# Mutations in a nanobody designed against a transcription elongation factor

The target was a transcription elongation factor from Candidatus Marsarchaeota, possibly a single domain of it.

Target sequence: MGWIIGMGGRRRKRKIVLKTKRTPPKVFRCPICEGFPLRLDVEKDGAVTAKCAYCGLTKSFSVAAGSEPIDAYYALLSMLGGENLG

Starting nanobody, numbered sequentially along the chain: QVQLQESGGGLVQAGGSLRLSCAVSGSISNPPLMGWYRQAPGKQREFVASIFRIGFPLYRDSVKGRFTISRDNAKNTVYLQMNSLKPEDTAVYYCNAAVYSPSDLDKRYDYWGQGTQVTVSS

Co-folded model of the target and the binder:
Amino acid sequence: MGWIIGMGGRRRKRKIVLKTKRTPPKVFRCPICEGFPLRLDVEKDGAVTAKCAYCGLTKSFSVAAGSEPIDAYYALLSMLGGENLG
Amino acid sequence: QVQLQESGGGLVQAGGSLRLSCAVSGSISNPPLMGWYRQAPGKQREFVASIFRIGFPLYRDSVKGRFTISRDNAKNTVYLQMNSLKPEDTAVYYCNAAVYSPSDLDKRYDYWGQGTQVTVSS
């Protein structure tokens, strides 16, 4: 399970909780519908697939190789919330 | 029909402060994304700040630390607190609300206010 996005870990088998320094969350709140979970699959090369199980939002984009899911989430929010360059 | 009504613009000396407000009314309520853009004469409209309904403010780099965006979801209103204003902040400021199509979340629909003038004198 080396690349799981969401609750529970492929490497750690458990949900990441607050104040922990060990594993960042892979499941997030969707900025569009506010539903949970928004899942982010981050590959080693930086390819990201974000999917919201609630509203169906699907986005694919790239971040720096080796980025963590939380960094990809902030990148997604920045892309969605910044100027639309359509 | 959707209306965005800005207020709070005006003339201010450099170093001064202004607070912009924008109320959303009509057929949408509590949009997933609201923000502020600005346009100076002869220039393209540029992003200033935005904030999602869930929070997470975003800023253009040149205003970070000086401007603060916030929203009151119960009042359907977004605010822009502008401190340490500079002459280059002079522009018409437009309120923006964005929604996404329920059938195609790649489609973003933007609504715009009429704009409010901010003039910063040196």
């Amino acid at each position: 399970m080396g690349w799981i996005i969401g609750m529970g870990g492929r490497r750690r088998k458990r949900k990441i909780v607050l104040k922990t320094k060990r594993t960042p969350p892979k499941v997030f709140r969707c900025p569009i519908c506010e539903g949970f979970p928004l899942r982010l699959d981050v590959e080693k090369d930086g390819a990201v697939t974000a999917k919201c199980a609630y509203c169906g939002l699907t986005k694919s984009f790239s971040v720096a190789a080796g980025s963590e899911p939380i960094d990809a989430y902030y990148a997604l929010l920045s892309m969605l919330g910044g100027e639309n360059l359509g | 029909q959707v209306q965005l009504q800005e207020s709070g613009g005006g003339l201010v000396q450099a170093g001064g402060s202004l607070r912009l407000s924008c109320a959303v009314s009509g057929s949408i309520s509590n949009p997933p994304l609201m923000g502020w853009y600005r346009q100076a004469p002869g220039k393209q409209r540029e992003f200033v700040a935005s904030i999602f309904r869930i929070g997470f403010p975003l800023y253009r780099d040149s205003v970070k630390g000086r401007f603060t965006i916030s929203r009151d979801n119960a009042k359907n209103t977004v605010y822009l607190q502008m401190n340490s204003l500079k002459p280059e902040d002079t522009a018409v400021y437009y309120c923006n609300a964005a929604v996404y199509s329920p059938s195609d979340l790649d489609k973003r629909y933007d609504y715009w206010g009429q704009g409010t003038q901010v003039t910063v004198s040196s």

All structures and binding outcomes here were predicted by computation, and none was measured in an assay.

## 1. Position 100

The binder received tryptophan in place of Tyr100, a CDR3 residue resting on target Ile32. The target was predicted to find this mutant a tighter partner, and it became the working design. Trp100 kept Ile32 and also reached target Leu80, so the larger ring probably covered more hydrophobic surface.

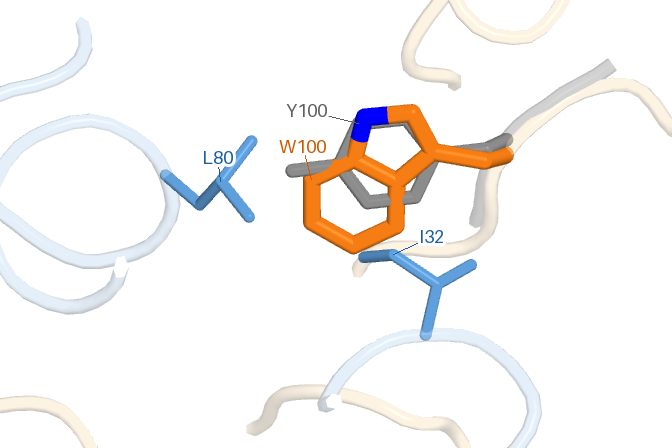
Tryptophan (orange) in place of Tyr100 (gray), with target Ile32 and Leu80 (blue). Here and below, any dashes link polar atoms that lie close in one sampled model; only those that persist from model to model count as bonds in the text.

## 2. Positions 33 and 108

This mutant had proline in place of Leu33 (CDR1), which contacted target Gly81, and tyrosine in place of Arg108 (CDR3), which hydrogen-bonded to the target's Leu80 backbone. It was a large predicted regression from the working design. No reliable complex emerged, leaving the cause unresolved.

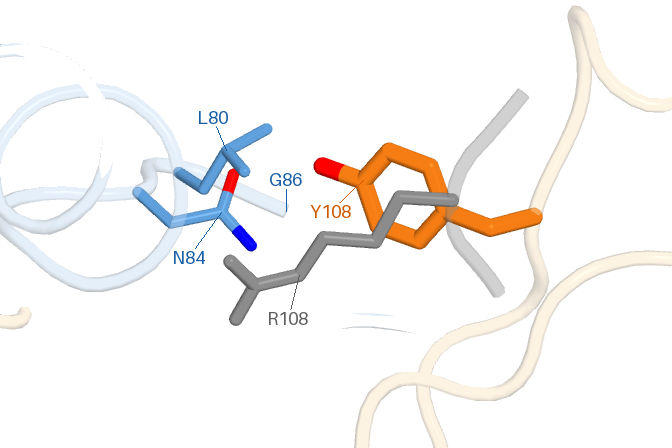
Tyrosine in place of Arg108, overlaid on the earlier pose, with target Leu80, Asn84 and Gly86.

## 3. Positions 58 and 105

Isoleucine went in place of Leu58 (CDR2), which lay against target Ser78 and Gly81, and proline in place of Leu105 (CDR3), which covered target Cys55, Gly56 and Leu57. The modelled binder was likely tighter than the working design, and both mutations were kept. Pro105 retained all three partners, while Ile58 kept only Gly81. The contacts did not explain the gain, although proline may have stiffened the loop.

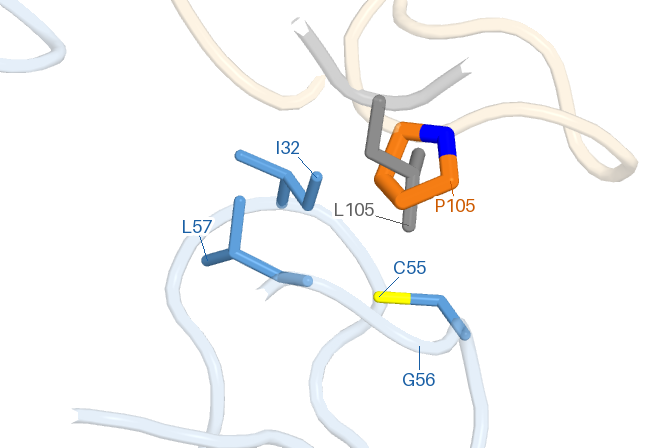
Proline in place of Leu105, with target Ile32, Cys55, Gly56 and Leu57.

## 4. Positions 54 and 110

The mutations were leucine in place of Ile54 (CDR2), which met target Arg29, Pro31 and Glu34, and serine in place of Asp110 (CDR3), which grazed target Asn84. The target was expected to find this a looser partner, and neither was kept. Leu54 lost Pro31 and Ser110 made no lasting contact, so poorer packing on the proline may have contributed.

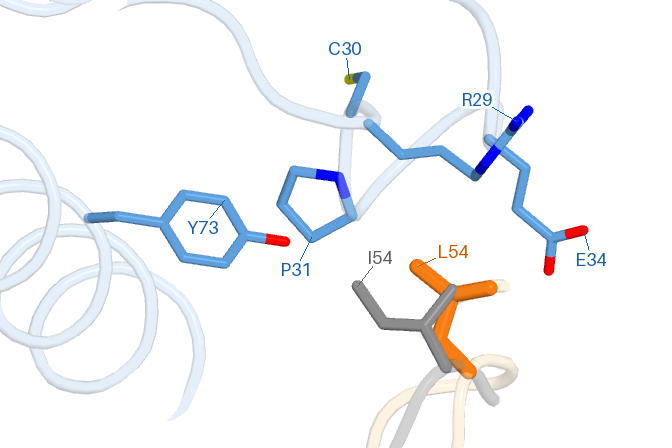
Leucine in place of Ile54, with target Arg29, Pro31 and Glu34.

## 5. Positions 33 and 100

The binder received glutamine in place of Leu33, beside target Gly81, and tyrosine in place of Trp100, on target Ile32. The prediction was a steep regression from the working design. Gln33 traded its packing for a hydrogen bond to the target's Leu80 backbone, and Tyr100 still touched Ile32. Burying a polar amide may have added to the cost of undoing the first mutation.

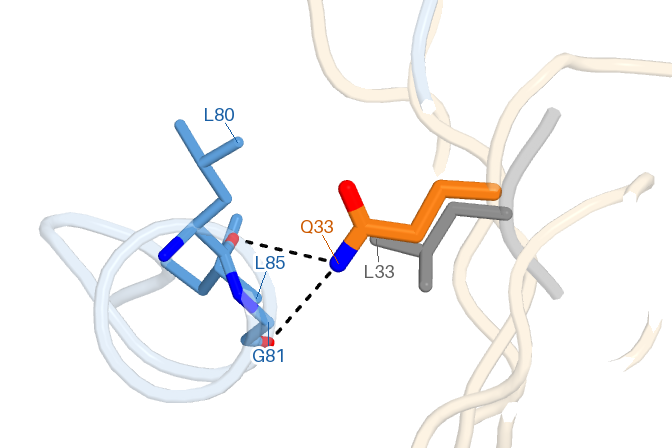
Glutamine in place of Leu33, with target Leu80, Gly81 and Leu85.

## 6. Positions 104 and 110

This mutant had serine in place of Asp104, a CDR3 residue without a stable target contact, and asparagine in place of Asp110, at the edge of target Asn84. The modelled binder was likely on par with the working design, which was retained. Ser104 stayed clear of the target and Asn110 brushed its Leu85. New framework hydrogen bonds may have offset a lost salt bridge between binder Asp106 and target Lys59.

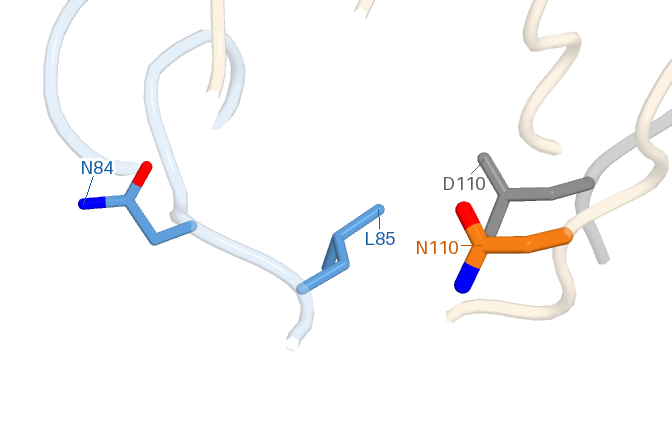
Asparagine in place of Asp110, with target Asn84 and Leu85.

## 7. Positions 54 and 58

Arginine went in place of Ile54, next to target Arg29, Pro31 and Glu34, and asparagine in place of Ile58, on target Gly81. The target was predicted to hold this partner more loosely, and the working design stood. Arg54 lost Pro31 and brought its positive charge near Arg29, which was probably repulsive. Asn58 still met Gly81, but with a polar group.

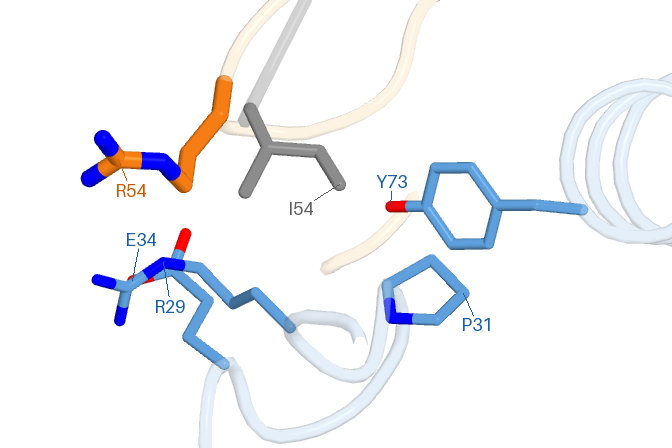
Arginine in place of Ile54, with target Arg29, Pro31 and Glu34.

## 8. Positions 52 and 108

The mutations were tryptophan in place of Phe52 (CDR2), which sat among target Pro31, Leu77, Leu80 and Gly81, and leucine in place of Arg108, the hydrogen-bond donor to that Leu80. The pair marked a large computed regression and was dropped. The complex could not be modelled with confidence. Crowding by the larger ring or loss of the hydrogen bond could have been responsible.

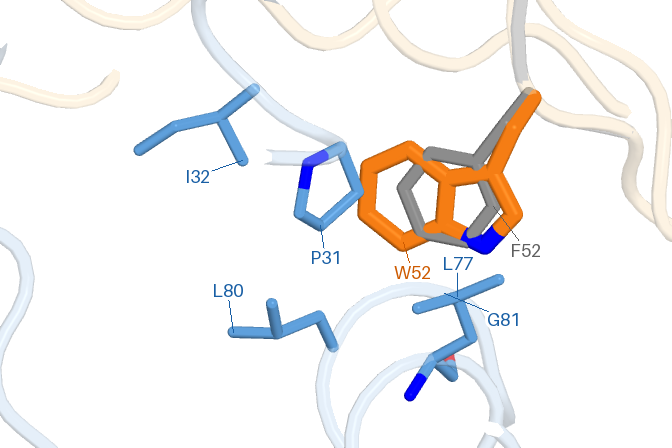
Tryptophan in place of Phe52, overlaid on the earlier pose, with target Pro31, Leu77, Leu80 and Gly81.

## 9. Positions 100 and 105

The binder received valine in place of Trp100, on target Ile32, and valine in place of Pro105, on target Cys55, Gly56 and Leu57. Modelling indicated a much looser binder than the working design. Val100 kept Ile32, Val105 now met target Leu57 and Leu80, and binder Arg108 lost its hydrogen bond. A smaller side chain at 100 and a more flexible loop may both have hurt.

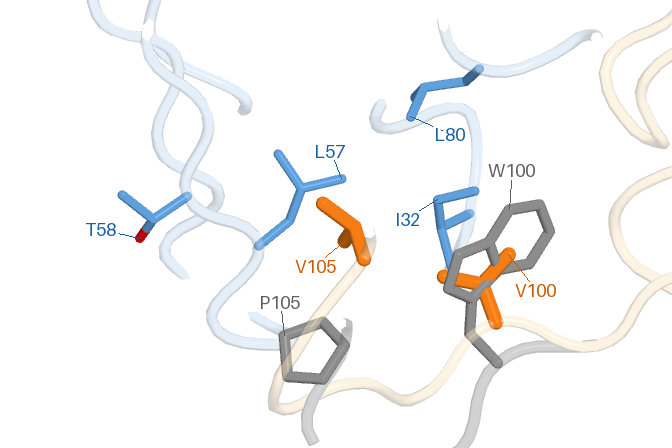
Valines in place of Trp100 and Pro105, with the old binder overlaid on the new pose, near target Ile32, Leu57 and Leu80.

## 10. Position 54

This mutant had tryptophan in place of Ile54, which contacted target Arg29, Pro31 and Glu34. The target was predicted to find it an essentially unchanged partner, and it was not adopted. Trp54 added target Leu77 and a hydrogen bond to the Pro31 backbone. Losses elsewhere, including the packing of binder Phe52 and Ile58 on target Gly81, may have cancelled these gains.

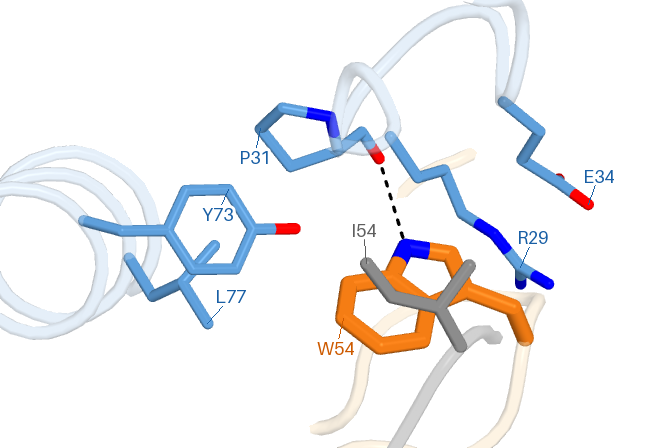
Tryptophan in place of Ile54, with target Arg29, Pro31, Glu34 and Leu77.

## 11. Position 58

Serine went in place of Ile58, which lay against Gly81 in a target helix. The result was a large predicted regression from the working design. Ser58 only skimmed target Ser78. Because glycine leaves the helix surface exposed, covering it probably required a larger, nonpolar side chain.

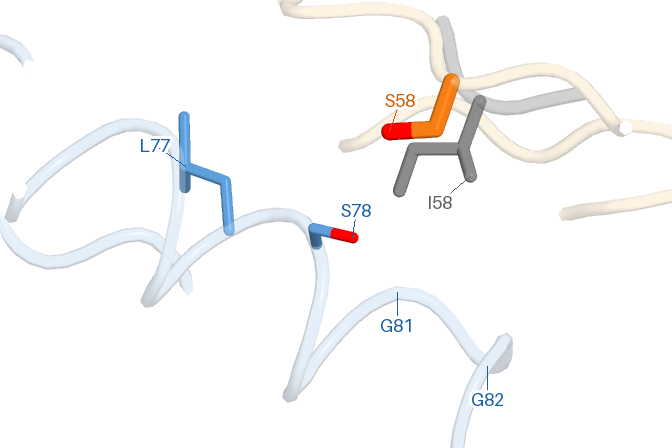
Serine in place of Ile58, with target Leu77, Ser78 and Gly81.

## 12. Positions 53 and 108

The mutations were lysine in place of Arg53 (CDR2), which formed a salt bridge with target Glu34, and histidine in place of Arg108, bonded to the target's Leu80 backbone. The computed binder was likely far looser than the working design. As with both earlier replacements of Arg108, no dependable pose was found. This suggested a need for arginine's reach and hydrogen bonding, although Arg108 was never changed alone.

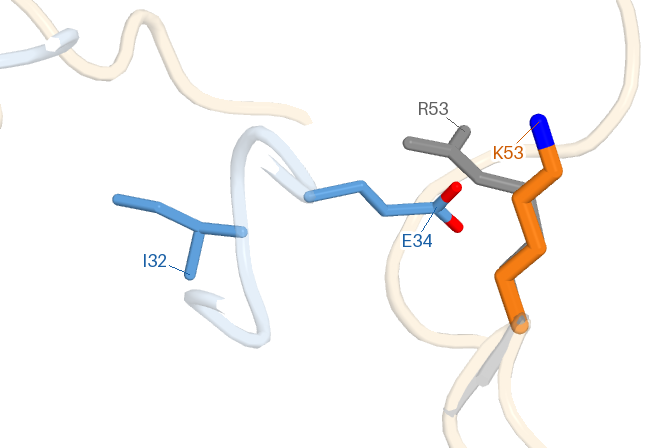
Lysine in place of Arg53, overlaid on the earlier pose, with target Ile32 and Glu34.

## 13. Positions 54 and 110

The binder received tryptophan in place of Ile54, by target Arg29, Pro31 and Glu34, and asparagine in place of Asp110, near target Asn84. The target was predicted to find this a tighter partner, and it became the working design. Trp54 again added target Leu77 and the Pro31 hydrogen bond, while Asn110 brushed target Leu85. Binder framework residues Tyr37 and Arg45 gained hydrogen bonds to the backbone of target Glu83 and Leu85, respectively. Neither mutation had helped in its earlier mutant, so the benefit seemed to depend on the combination.

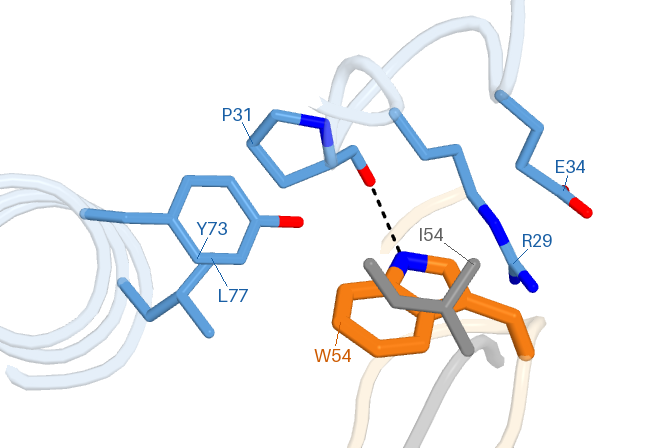
Tryptophan in place of Ile54, with target Arg29, Pro31, Glu34 and Leu77.

## 14. Position 58

This mutant had alanine in place of Ile58, which now spanned target Leu77, Ser78 and Gly81. It was a computed regression from the working design. Ala58 held no persistent contact, presumably because a methyl group was too short to reach the helix.

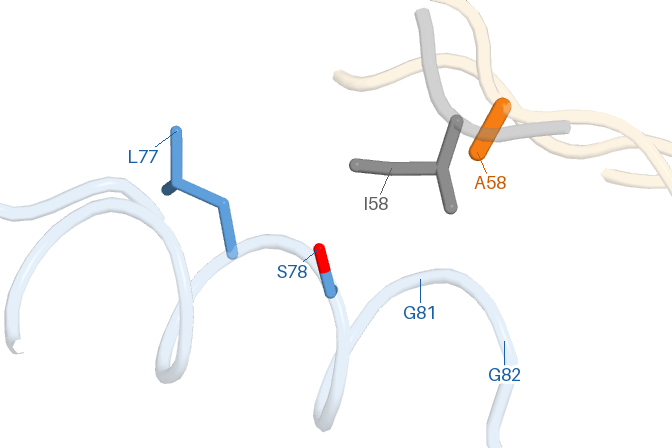
Alanine in place of Ile58, with target Leu77, Ser78 and Gly81.

## 15. Positions 33 and 52

Serine went in place of Leu33, on target Gly81, and methionine in place of Phe52, between target Pro31 and Leu77. The modelled binder was likely much looser and was discarded. Ser33 lost contact, Met52 kept only Pro31, and the binder shifted, breaking its Tyr37 and Arg45 hydrogen bonds. The original hydrophobic pair had probably helped to seat it.

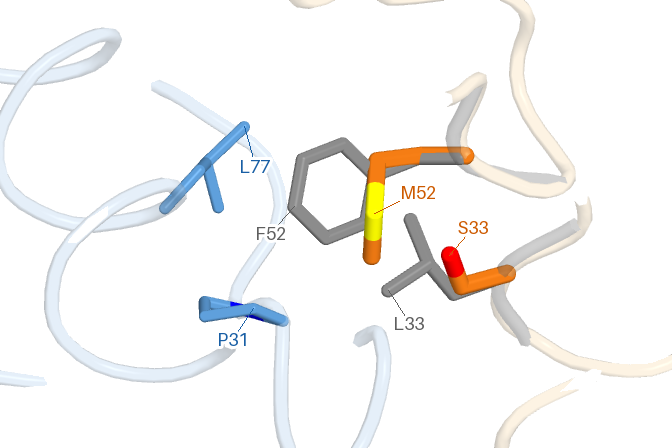
Methionine in place of Phe52 and serine in place of Leu33, with the old binder overlaid on the new pose, near target Pro31 and Leu77.

## 16. Position 50

The mutation was glycine in place of Ser50 (CDR2), which hydrogen-bonded to the target's Gly81 backbone. The target was expected to find this a far looser partner, and it was set aside. Gly50 made no stable contact, and binder Pro32 and Arg53 both lost target Ile32. The serine hydroxyl probably anchored the end of the target helix.

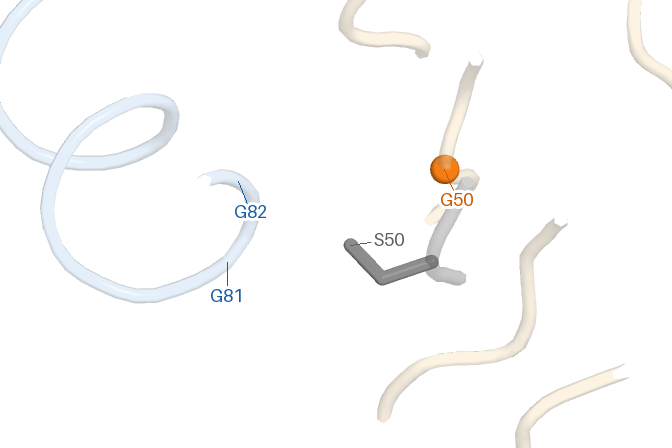
Glycine in place of Ser50, with target Gly81 and Gly82.

## 17. Positions 32 and 106

The binder received leucine in place of Pro32 (CDR1), on target Ile32, and glutamate in place of Asp106 (CDR3), which hydrogen-bonded to target Thr58 and Lys59. The pair was a predicted regression and was not retained. Leu32 added target Glu34, and Glu106 exchanged those bonds for a salt bridge with Lys59. Binder Arg53 and Trp54 also lost their hydrogen bonds to the target backbone, which may have outweighed the additions.

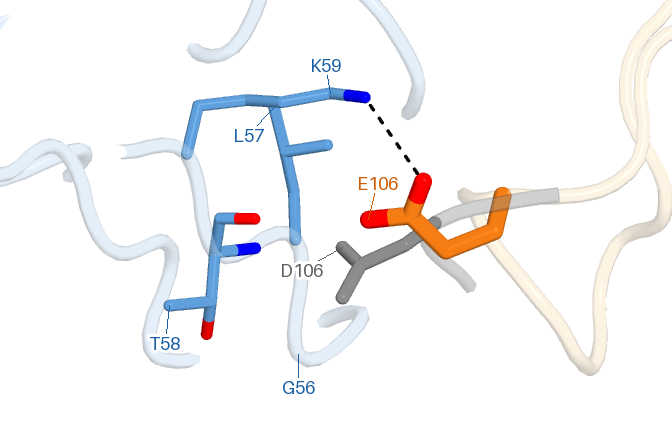
Glutamate in place of Asp106, with target Gly56, Leu57, Thr58 and Lys59.

## 18. Position 52

This mutant had isoleucine in place of Phe52, which bridged target Pro31 and Leu77. Modelling indicated a far looser binder than the working design. Ile52 reached only Leu77, and the binder moved on the target. The flat phenyl ring was apparently needed to span both residues.

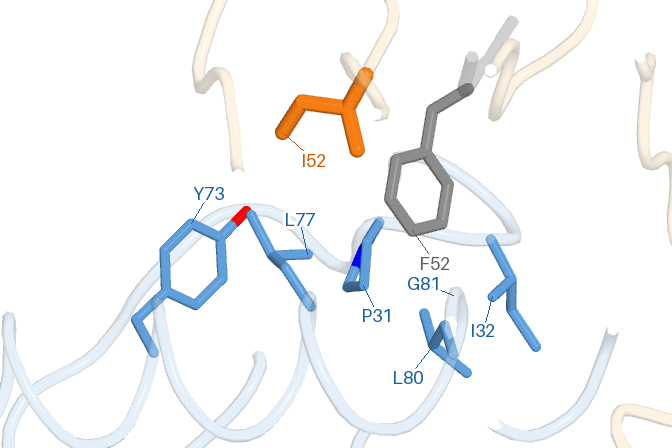
Isoleucine in place of Phe52, with target Pro31, Leu77, Leu80 and Gly81.

## 19. Positions 54 and 105

Isoleucine went in place of Trp54, which touched target Arg29, Pro31, Glu34 and Leu77, and valine in place of Pro105, on target Cys55 and Gly56. The target was predicted to find this a looser partner, so the working design remained. Ile54 gave up Leu77 and the Pro31 hydrogen bond, and Val105 moved to target Gly56 and Leu57. The binder's Tyr37 and Arg45 hydrogen bonds also vanished, so several losses probably contributed.

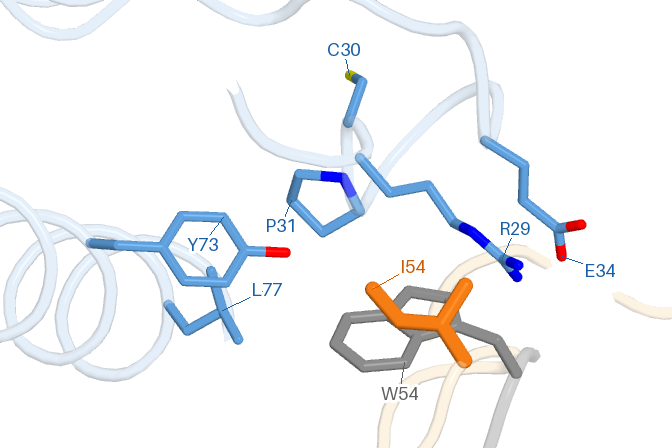
Isoleucine in place of Trp54, with target Arg29, Pro31, Glu34 and Leu77.

## Final design and interface preferences

Mutant 13 was the best overall, carrying Trp54, Ile58, Trp100, Pro105 and Asn110. It was predicted to bind far better than the starting nanobody, through a confidently modelled interface.

Final sequence: QVQLQESGGGLVQAGGSLRLSCAVSGSISNPPLMGWYRQAPGKQREFVASIFRWGFPIYRDSVKGRFTISRDNAKNTVYLQMNSLKPEDTAVYYCNAAVWSPSDPDKRYNYWGQGTQVTVSS

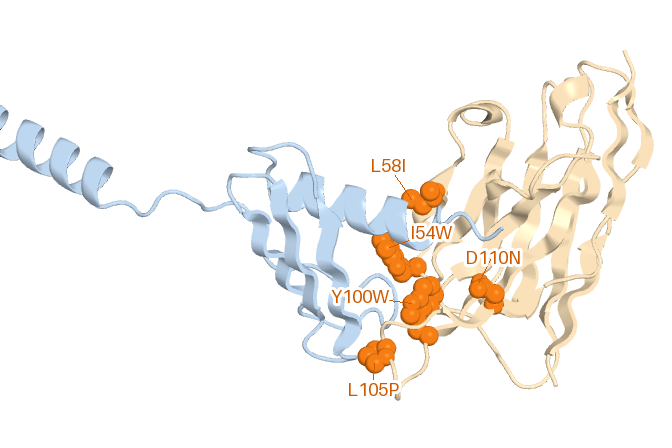
The final complex, with the target in pale blue, the binder in pale orange and the mutated side chains as orange spheres.

The predictions favored hydrophobic cover over the target's Pro31–Ile32 loop and its helix from Leu77 to Gly81. On the binder, this meant phenylalanine at 52, tryptophan at 100 and a sizeable aliphatic residue at 58, with support from single mutations at each. Leu33, Pro105 and the pairing of Trp54 with Asn110 were supported only by combined mutations.

The favored designs also hydrogen-bonded to exposed target backbone, most clearly through binder Ser50 to Gly81. Binder Arg108 to Leu80, Asp106 to Thr58 and Lys59, and the Arg53 salt bridge with target Glu34 appeared worth preserving, though none was tested alone.

The predictions argued against small or polar residues at binder position 58 and against losing the Phe52 ring or the Ser50 hydroxyl. Less certainly, they disfavored polar residues at 33, replacement of Arg108, and a positive charge at 54 beside target Arg29.